Designing a nanobody against a RelE/ParE family toxin

An aspartate stands out from a helix on this target, a bacterial RelE/ParE family toxin from a type II toxin-antitoxin system. More acidic residues lie just beyond it, while the turns before it offer an arginine and a small greasy patch. The binder is a 119-residue nanobody. Every structure and outcome here is a computational prediction, and none comes from an assay.

Target: MQWRVAETRKVEKQLRRLPKNIQLIYRGLCDDIEQGGPTPFGWDSRPLKGYEDHYRITLAKKYRVIIHVVSPSIIVVKVAHRKDVYR

Starting nanobody: QVKLQESGGGLVQPGESLTLSCAVSVRDFSKYILGWYRQAPGKQREMVASITRNGRTYYLDSVKGRFTVSRDNTKNTVKLQMNSLKPEDTAIYYCNAVAVRGGGAVHYWGQGTQVTVSS

Structure prediction before any mutation:
């Protein structure tokens, strides 16, 4: 199955504000999601409590990515520090 | 264990083109994110172009439409095609390889190649 990652305009802005090293890690995550889907091997991906077809993925311990699965697309809906990701 | 060697820099006039090439000595080239950074005198090193393991590209806004990054996984090379060069593109250009795992990123750098665009 070929997965495709898409980002909202809001997420594009969020990414630009993150530390450059986190942006690189995020790009690596997107590659692995396209290969292996919403729970790619080697990443801490968990279902988002209370949301259908949403996952939370950890970047470098302190950052979070929220994705919405609309097969075959995976839509990145938020990227933020863990303190801010649920606001 | 990871060695990067740039080539293709030089002196050109505004509007001309250059192609930079980087040979990357590793066992598993396909697992690296590759890119080009540059540093002009008195400025911080900045990303110019990046290409992921799946071929997705990212560019510095000021070079979009003029520069193209590509990779060849059979030859272990990454290239930067630089068209419509401007004096502000003058810098040392560095090849970069990044190993990414969920816990972080490890960067490897080439020695750099000078690009000078005269006015």
């Amino acid at each position: 199955m070929q997965w495709r990652v898409a980002e909202t305009r809001k997420v594009e802005k969020q990414l630009r504000r993150l530390p450059k090293n986190i942006q690189l890690i995020y790009r690596g995550l997107c590659d692995d999601i396209e290969q292996g889907g919403p729970t790619p091997f080697g990443w801490d991906s968990r279902p988002l409590k209370g949301y259908e077809d949403h996952y939370r993925i950890t970047l470098a311990k302190k950052y979070r990515v929220i994705i919405h699965v609309v097969s075959p697309s995976i839509i990145v809906v938020k990227v933020a520090h863990r303190k801010d990701v649920y606001r | 264990q990871v060695k990067l060697q740039e080539s293709g820099g030089g002196l050109v006039q505004p509007g001309e083109s250059l192609t930079l090439s980087c040979a990357v000595s590793v066992r598993d080239f396909s697992k690296y994110i590759l890119g080009w950074y540059r540093q002009a005198p008195g400025k911080q090193r900045e990303m110019v172009a990046s290409i992921t393991r799946n071929g997705r590209t990212y560019y510095l806004d000021s070079v979009k439409g003029r520069f193209t990054v590509s990779r060849d996984n059979t030859k272990n090379t990454v290239k930067l095609q630089m068209n419509s060069l401007k004096p502000e593109d003058t810098a040392i250009y560095y090849c970069n390889a990044v190993a990414v795992r969920g816990g972080g990123a490890v960067h490897y750098w080439g020695q750099g190649t000078q690009v000078t665009v005269s006015s």

Residues are numbered sequentially along each chain, without an antibody numbering scheme. The aspartate is the target's D31. At the start, the nanobody's CDR2 loop surrounds it with T52, R53 and N54, while R56 pairs with the target's E34 and Y58 leans on its R27. From CDR3, V98 meets the target's L24, and V100 and A105 meet its I25. All substitutions are in the nanobody, and each variant is built on and compared with the working design, the best one so far.

Variant 1. What's the verdict on Y58V+A105V? Prediction: unfavourable, with far weaker binding. Before the change, Y58 lies against the target's R27 and A105 against its I25. One valine removes an aromatic ring and the other adds bulk, but the variant has no reliable modelled placement, so neither can be singled out. The starting sequence remains the working design.

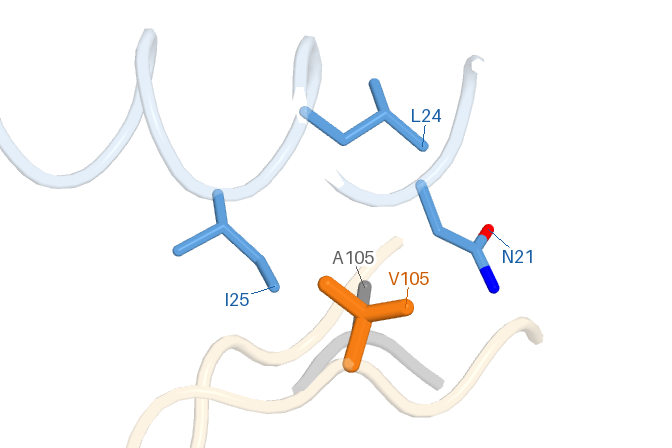
A105V beside the target's N21, L24 and I25, with the old side chain gray, the new one orange and target residues blue. Each close-up shows one of several predicted models, with close polar atoms joined by dashes; the description keeps to bonds found in a majority of the models.

Variant 2. Is binding better after I33T+Y58K, or not? Prediction: not, it's far worse. I33, in CDR1, only grazes the target's L24 and G28, and threonine makes it smaller and more polar. Lysine at 58 could put a positive charge beside the target's R27. Repulsion is plausible, but no trustworthy complex emerges to show it. Both substitutions are dropped.

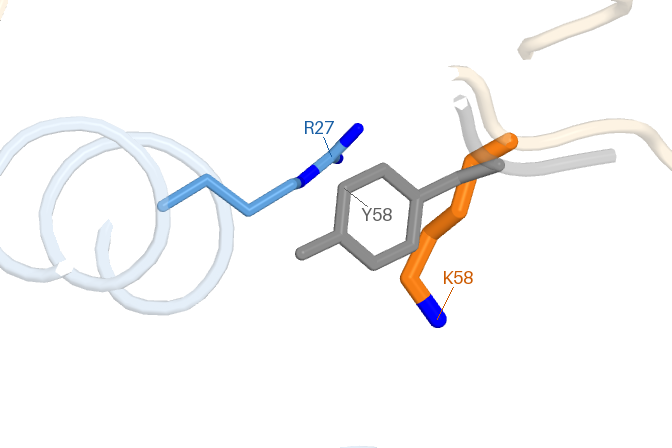
Y58K beside the target's R27.

Variant 3. How should T52Y+V100T rank against the working design? Prediction: far below it. T52 hydrogen-bonds to the target's D31, and a much larger tyrosine may not fit there. Threonine at 100 brings a hydroxyl to a greasy contact with I25. With the variant's position on the target uncertain, these remain guesses, and neither change is kept.

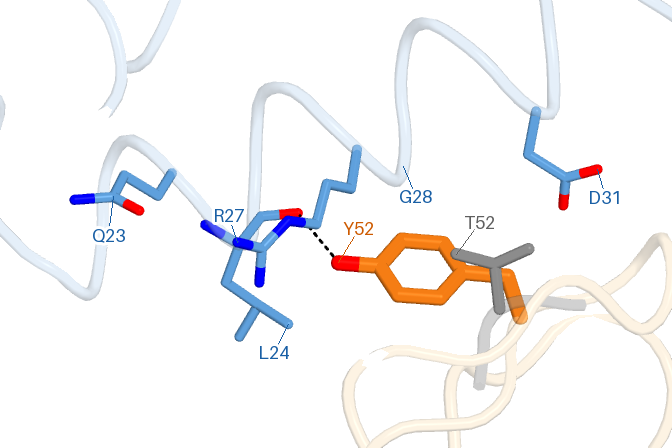
T52Y with the target's Q23, L24, R27, G28 and D31.

Variant 4. Is I33F+A105V tolerated without loss of affinity? Prediction: yes, and affinity even improves. Where isoleucine hardly reaches the helix, F33 settles against the target's L24, R27 and G28. Glycine has no side chain, so G28 probably leaves room for a flat ring. V105 keeps the I25 contact and adds N21. Both substitutions fill out the interface, and the pair enters the working design.

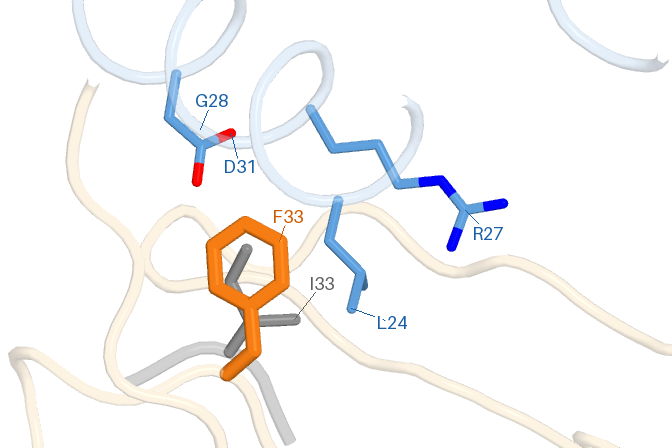
I33F with the target's L24, R27, G28 and D31.

Variant 5. Would G102P+G104S outcompete the working design for the target? Prediction: yes, plausibly by a wide margin. P102 preserves the glycine's backbone hydrogen bond with the target's A60 and adds contact with W43, a tryptophan in a target loop. S104, like the glycine before it, just brushes I25, and over in CDR2, N54 now nestles against Q35. Proline sits well on aromatic rings, and replacing two glycines may also steady CDR3. Both are carried forward and share the credit.

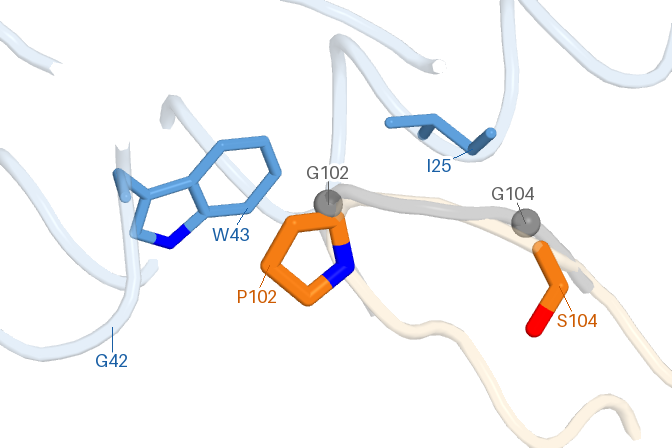
G102P and G104S with the target's I25, G42 and W43.

Variant 6. Which direction does binding move with F33Y+R53K? Prediction: sharply downward. Y33 gains hydrogen bonds to the target's D31 and the backbone of R27 and G28, but gives up L24. K53 keeps the salt bridge to D32 while losing arginine's hydrogen bonds to G28 and D31, and N54's backbone lets go of D31 too. The new polar contacts apparently cannot pay for the disturbed ones. The working design stands.

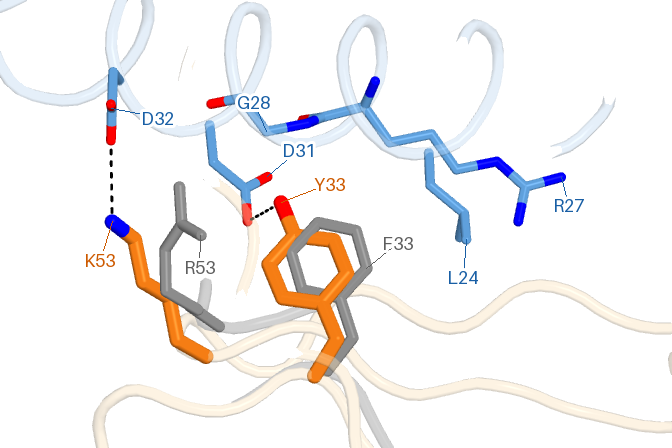
F33Y and R53K with the target's L24, R27, G28, D31 and D32.

Variant 7. What's the verdict on R53N+Y58D? Prediction: unfavourable, with far weaker binding. Short, neutral N53 only skims the target's D31, forfeiting the bonds to G28, D31 and D32. D58 finds no lasting partner in place of tyrosine's contact with R27. N54 also loses hydrogen bonds to D31, and the nanobody's R56 ends up near the like-charged R27. Much of CDR2's hold seems to unravel, and the pair is discarded.

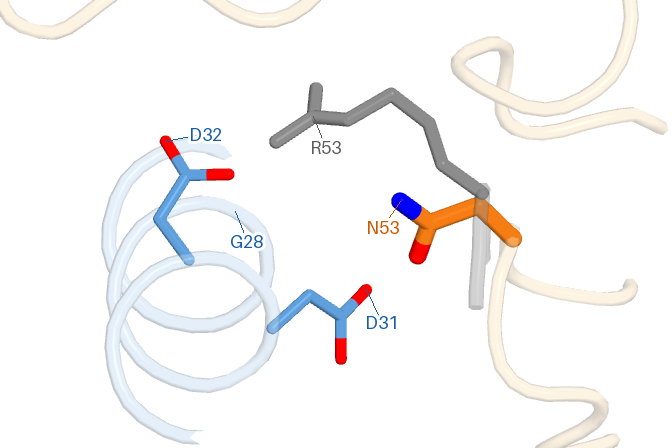
R53N with the target's G28, D31 and D32.

Variant 8. Is binding better after R53V+Y58D, or not? Prediction: not, it's worse. V53 retains the backbone hydrogen bond to the target's D31, and this time D58 rests against R27 and forms a salt bridge. That may explain why the setback is smaller than in variant 7. Valine still cannot replace arginine's bonds to G28 and D32, and neither substitution stays.

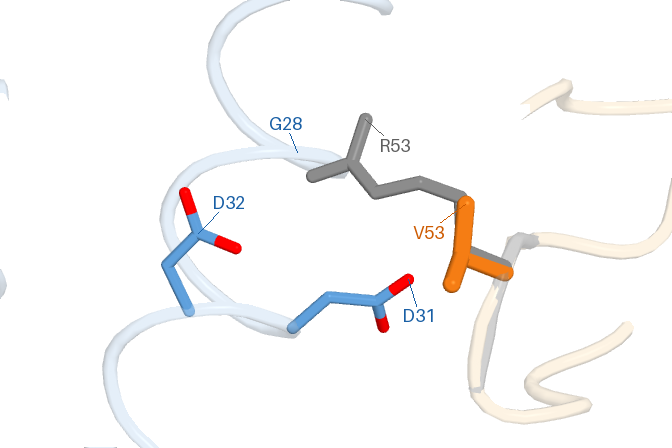
R53V with the target's G28, D31 and D32.

Variant 9. How should N54S+P102E rank against the working design? Prediction: far below it. S54 still hydrogen-bonds to the target's D31 but loses asparagine's reach to Q35. E102 holds on to W43 and A60, even adding a hydrogen bond to the A60 backbone, while the nanobody's H107 loses its bond to N21. The contacts only partly explain so large a drop, and losing proline's rigidity may contribute. The working design is unchanged.

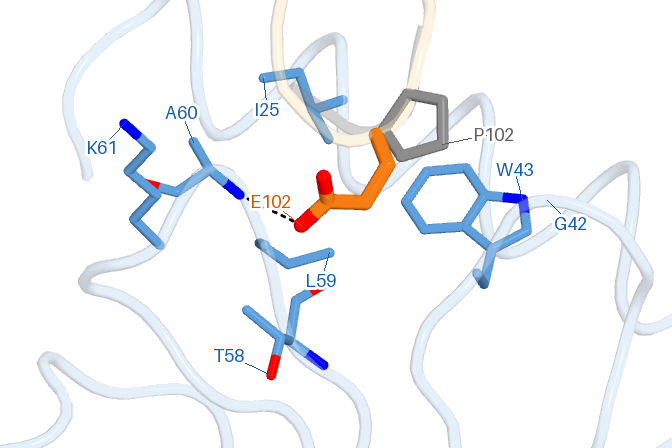
P102E with the target's I25, G42, W43, T58, L59, A60 and K61.

Variant 10. Is G103Y+V105A tolerated without loss of affinity? Prediction: yes, with affinity about unchanged. Y103 presses against the target's A60, which glycine scarcely meets. A105 gives up I25 but stays against N21, hydrogen-bonds to it through the backbone and picks up L24. Gains and losses may cancel, so valine at 105 looks dispensable in this setting. The working design keeps its place.

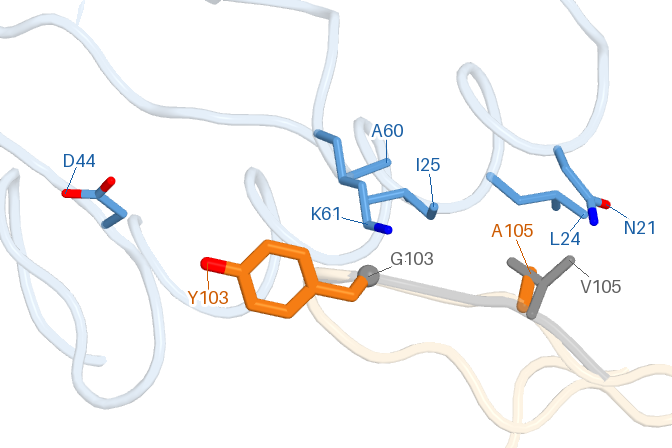
V105A and G103Y with the target's N21, L24, I25, D44, A60 and K61.

Variant 11. Would F33L+R56M outcompete the working design for the target? Prediction: no, plausibly it would lose. L33 makes only glancing contact with the target's L24 and R27, where the ring lies snugly. Uncharged M56 loses the E34 salt bridge and finds nothing steady instead. R53 gains a salt bridge to D31, but N54 loosens from D31 and Q35. Either substitution could account for the decline, and both are set aside.

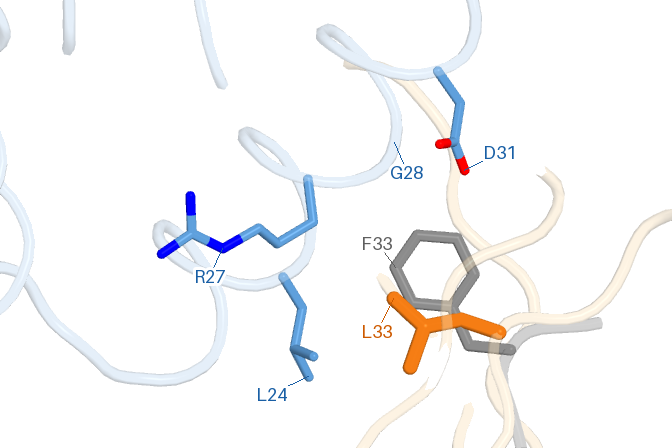
F33L with the target's L24, R27, G28 and D31.

Variant 12. Which direction does binding move with F33R+V105A? Prediction: steeply downward. No dependable complex forms in the model. The pair replaces the ring covering the target's L24, R27 and G28 and trims the contact at N21 and I25. Since V105A is tolerated in variant 10, suspicion falls on R33, which would bring a positive charge close to R27. Neither is adopted.

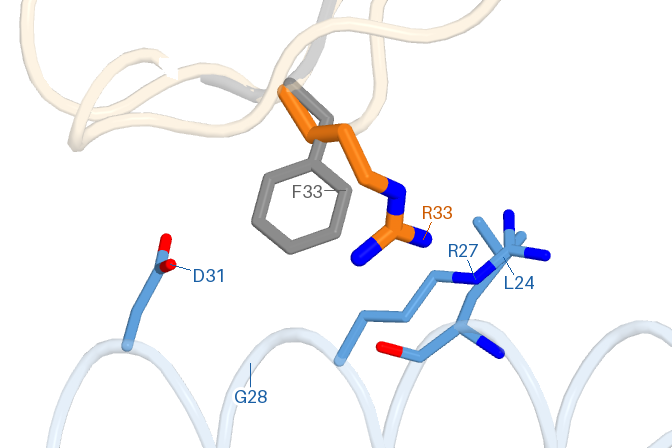
F33R, laid onto the earlier design's pose, with the target's L24, R27, G28 and D31.

Variant 13. What's the verdict on R56Y+S104V? Prediction: neutral, with binding about the same. Y56 trades the salt bridge with the target's E34 for a hydrogen bond and close contact with that same residue. V104 remains as marginal to I25 as serine is. Position 56 therefore seems able to engage E34 without a charge. The working design stays as it is.

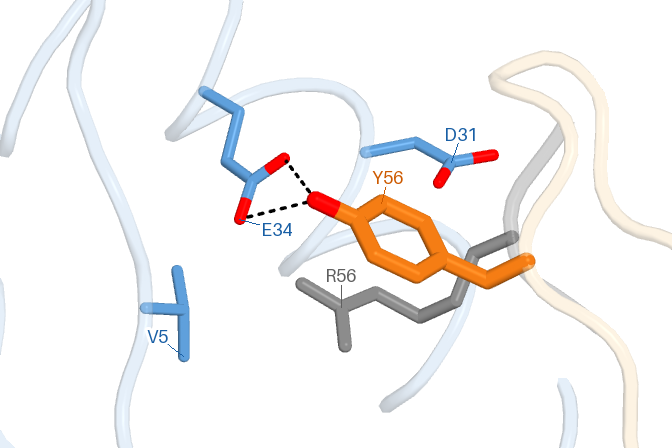
R56Y with the target's V5, D31 and E34.

Variant 14. Is binding better after S50W+P102T, or not? Prediction: not, it's far worse. S50, in CDR2, lightly touches the target's R27, whereas W50 reaches L24. T102 still meets W43 but loses the backbone bond with A60, and V105 comes away from I25. R53 and R56 gain contacts, to little avail. A bulky tryptophan or a looser loop could be shifting CDR3, and both changes are left behind.

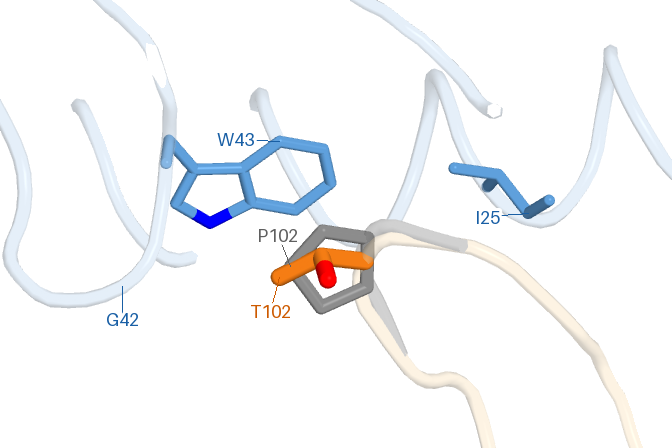
P102T with the target's I25, G42 and W43.

Variant 15. How should N54R+Y58A rank against the working design? Prediction: roughly level with it. R54 keeps its backbone hydrogen bond to the target's D31 and stretches along D31, E34 and Q35, though asparagine's other hydrogen bonds go. A58 largely withdraws from R27, but the nanobody's S50 and T52 step in to contact it. This compensation may be why the tyrosine can be spared here. The tie leaves the working design in place.

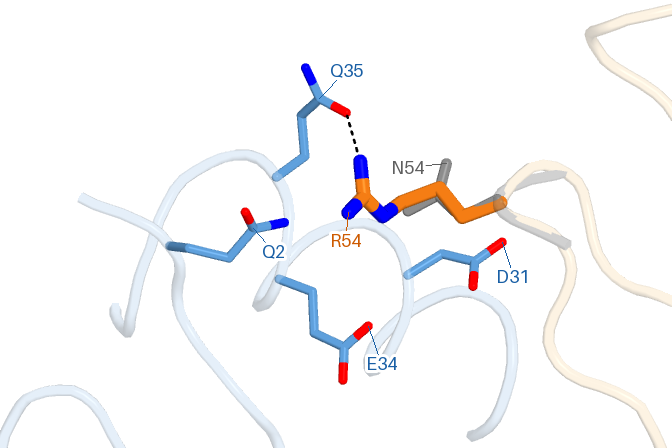
N54R with the target's Q2, D31, E34 and Q35.

Variant 16. Is R56K+G103V tolerated without loss of affinity? Prediction: yes, and affinity improves. K56 forms the same salt bridge with the target's E34 as arginine. V103, like glycine, only fleetingly meets I25 and A60, and V100 actually eases away from I25. The contacts don't explain the gain, though replacing another glycine might stiffen CDR3. Both substitutions join the working design.

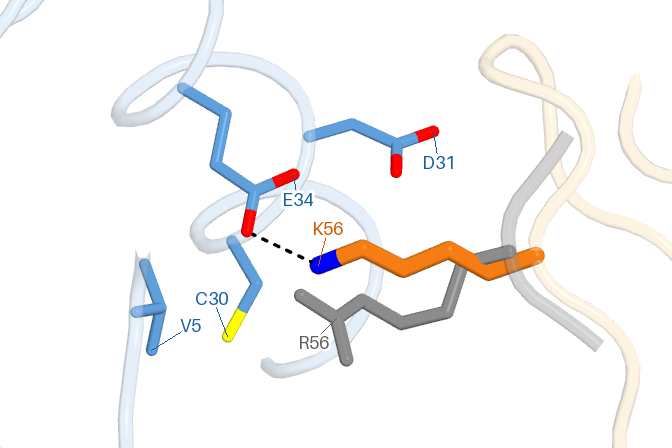
R56K with the target's V5, C30, D31 and E34.

Variant 17. Would F33V+V100F outcompete the working design for the target? Prediction: no, plausibly it would lose badly. The pair removes the ring at 33 and introduces one at 100, where valine only skirts the target's L24, I25 and G28. That might leave a gap at one position and crowding at the other, but the model cannot place the variant with any certainty. Neither change is kept.

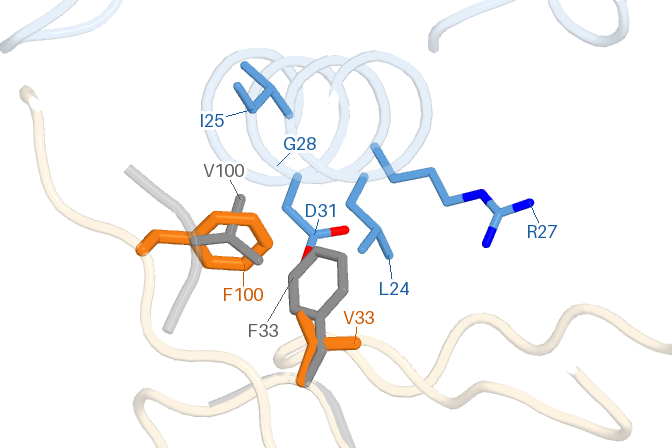
V100F and F33V, laid onto the earlier design's pose, with the target's L24, I25, R27, G28 and D31.

The best design overall is variant 16, carrying I33F+R56K+G102P+G103V+G104S+A105V. It is predicted to bind far better than the starting nanobody, with a confidently modelled interface.

Final nanobody: QVKLQESGGGLVQPGESLTLSCAVSVRDFSKYFLGWYRQAPGKQREMVASITRNGKTYYLDSVKGRFTVSRDNTKNTVKLQMNSLKPEDTAIYYCNAVAVRPVSVVHYWGQGTQVTVSS

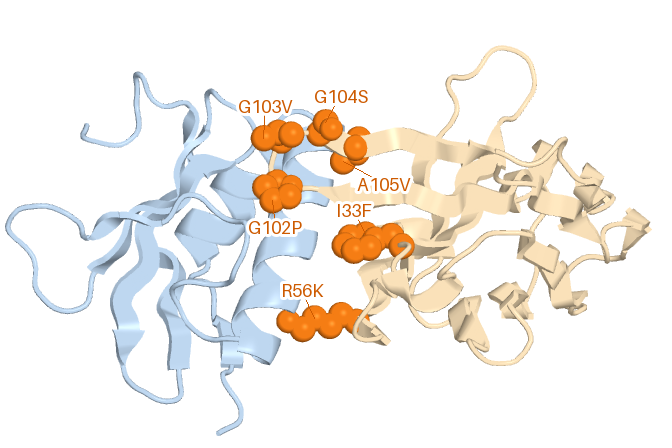
The whole final complex, with the target pale blue, the nanobody pale orange and the side chains that differ from the start as orange spheres.

What does this target want from a binder? Since substitutions come in pairs, each preference is an inference. Along the helix, the predictions favor phenylalanine at nanobody position 33, covering the target's L24, R27 and G28. At the acidic end they favor T52, R53 and N54 gathered around D31, with R53 also reaching G28 and D32. Position 54 does well with a side chain that extends to Q35, and 56 with one that engages E34, lysine in the best design. Y58 covers R27, though it looks replaceable when neighbours take over.

In CDR3, the predictions favor proline at 102, against the target's W43 and backbone-bonded to A60, with a small hydrophobic residue at 105 and H107 both meeting N21. Positions 103 and 104 accept varied side chains. The predictions argue against shrinking F33 or making it polar, replacing R53 or P102, and placing positive charge beside the target's R27. They also counsel caution with large aromatics at 50, 52 and 100, and with new hydrogen bonds that come at the expense of those already around D31.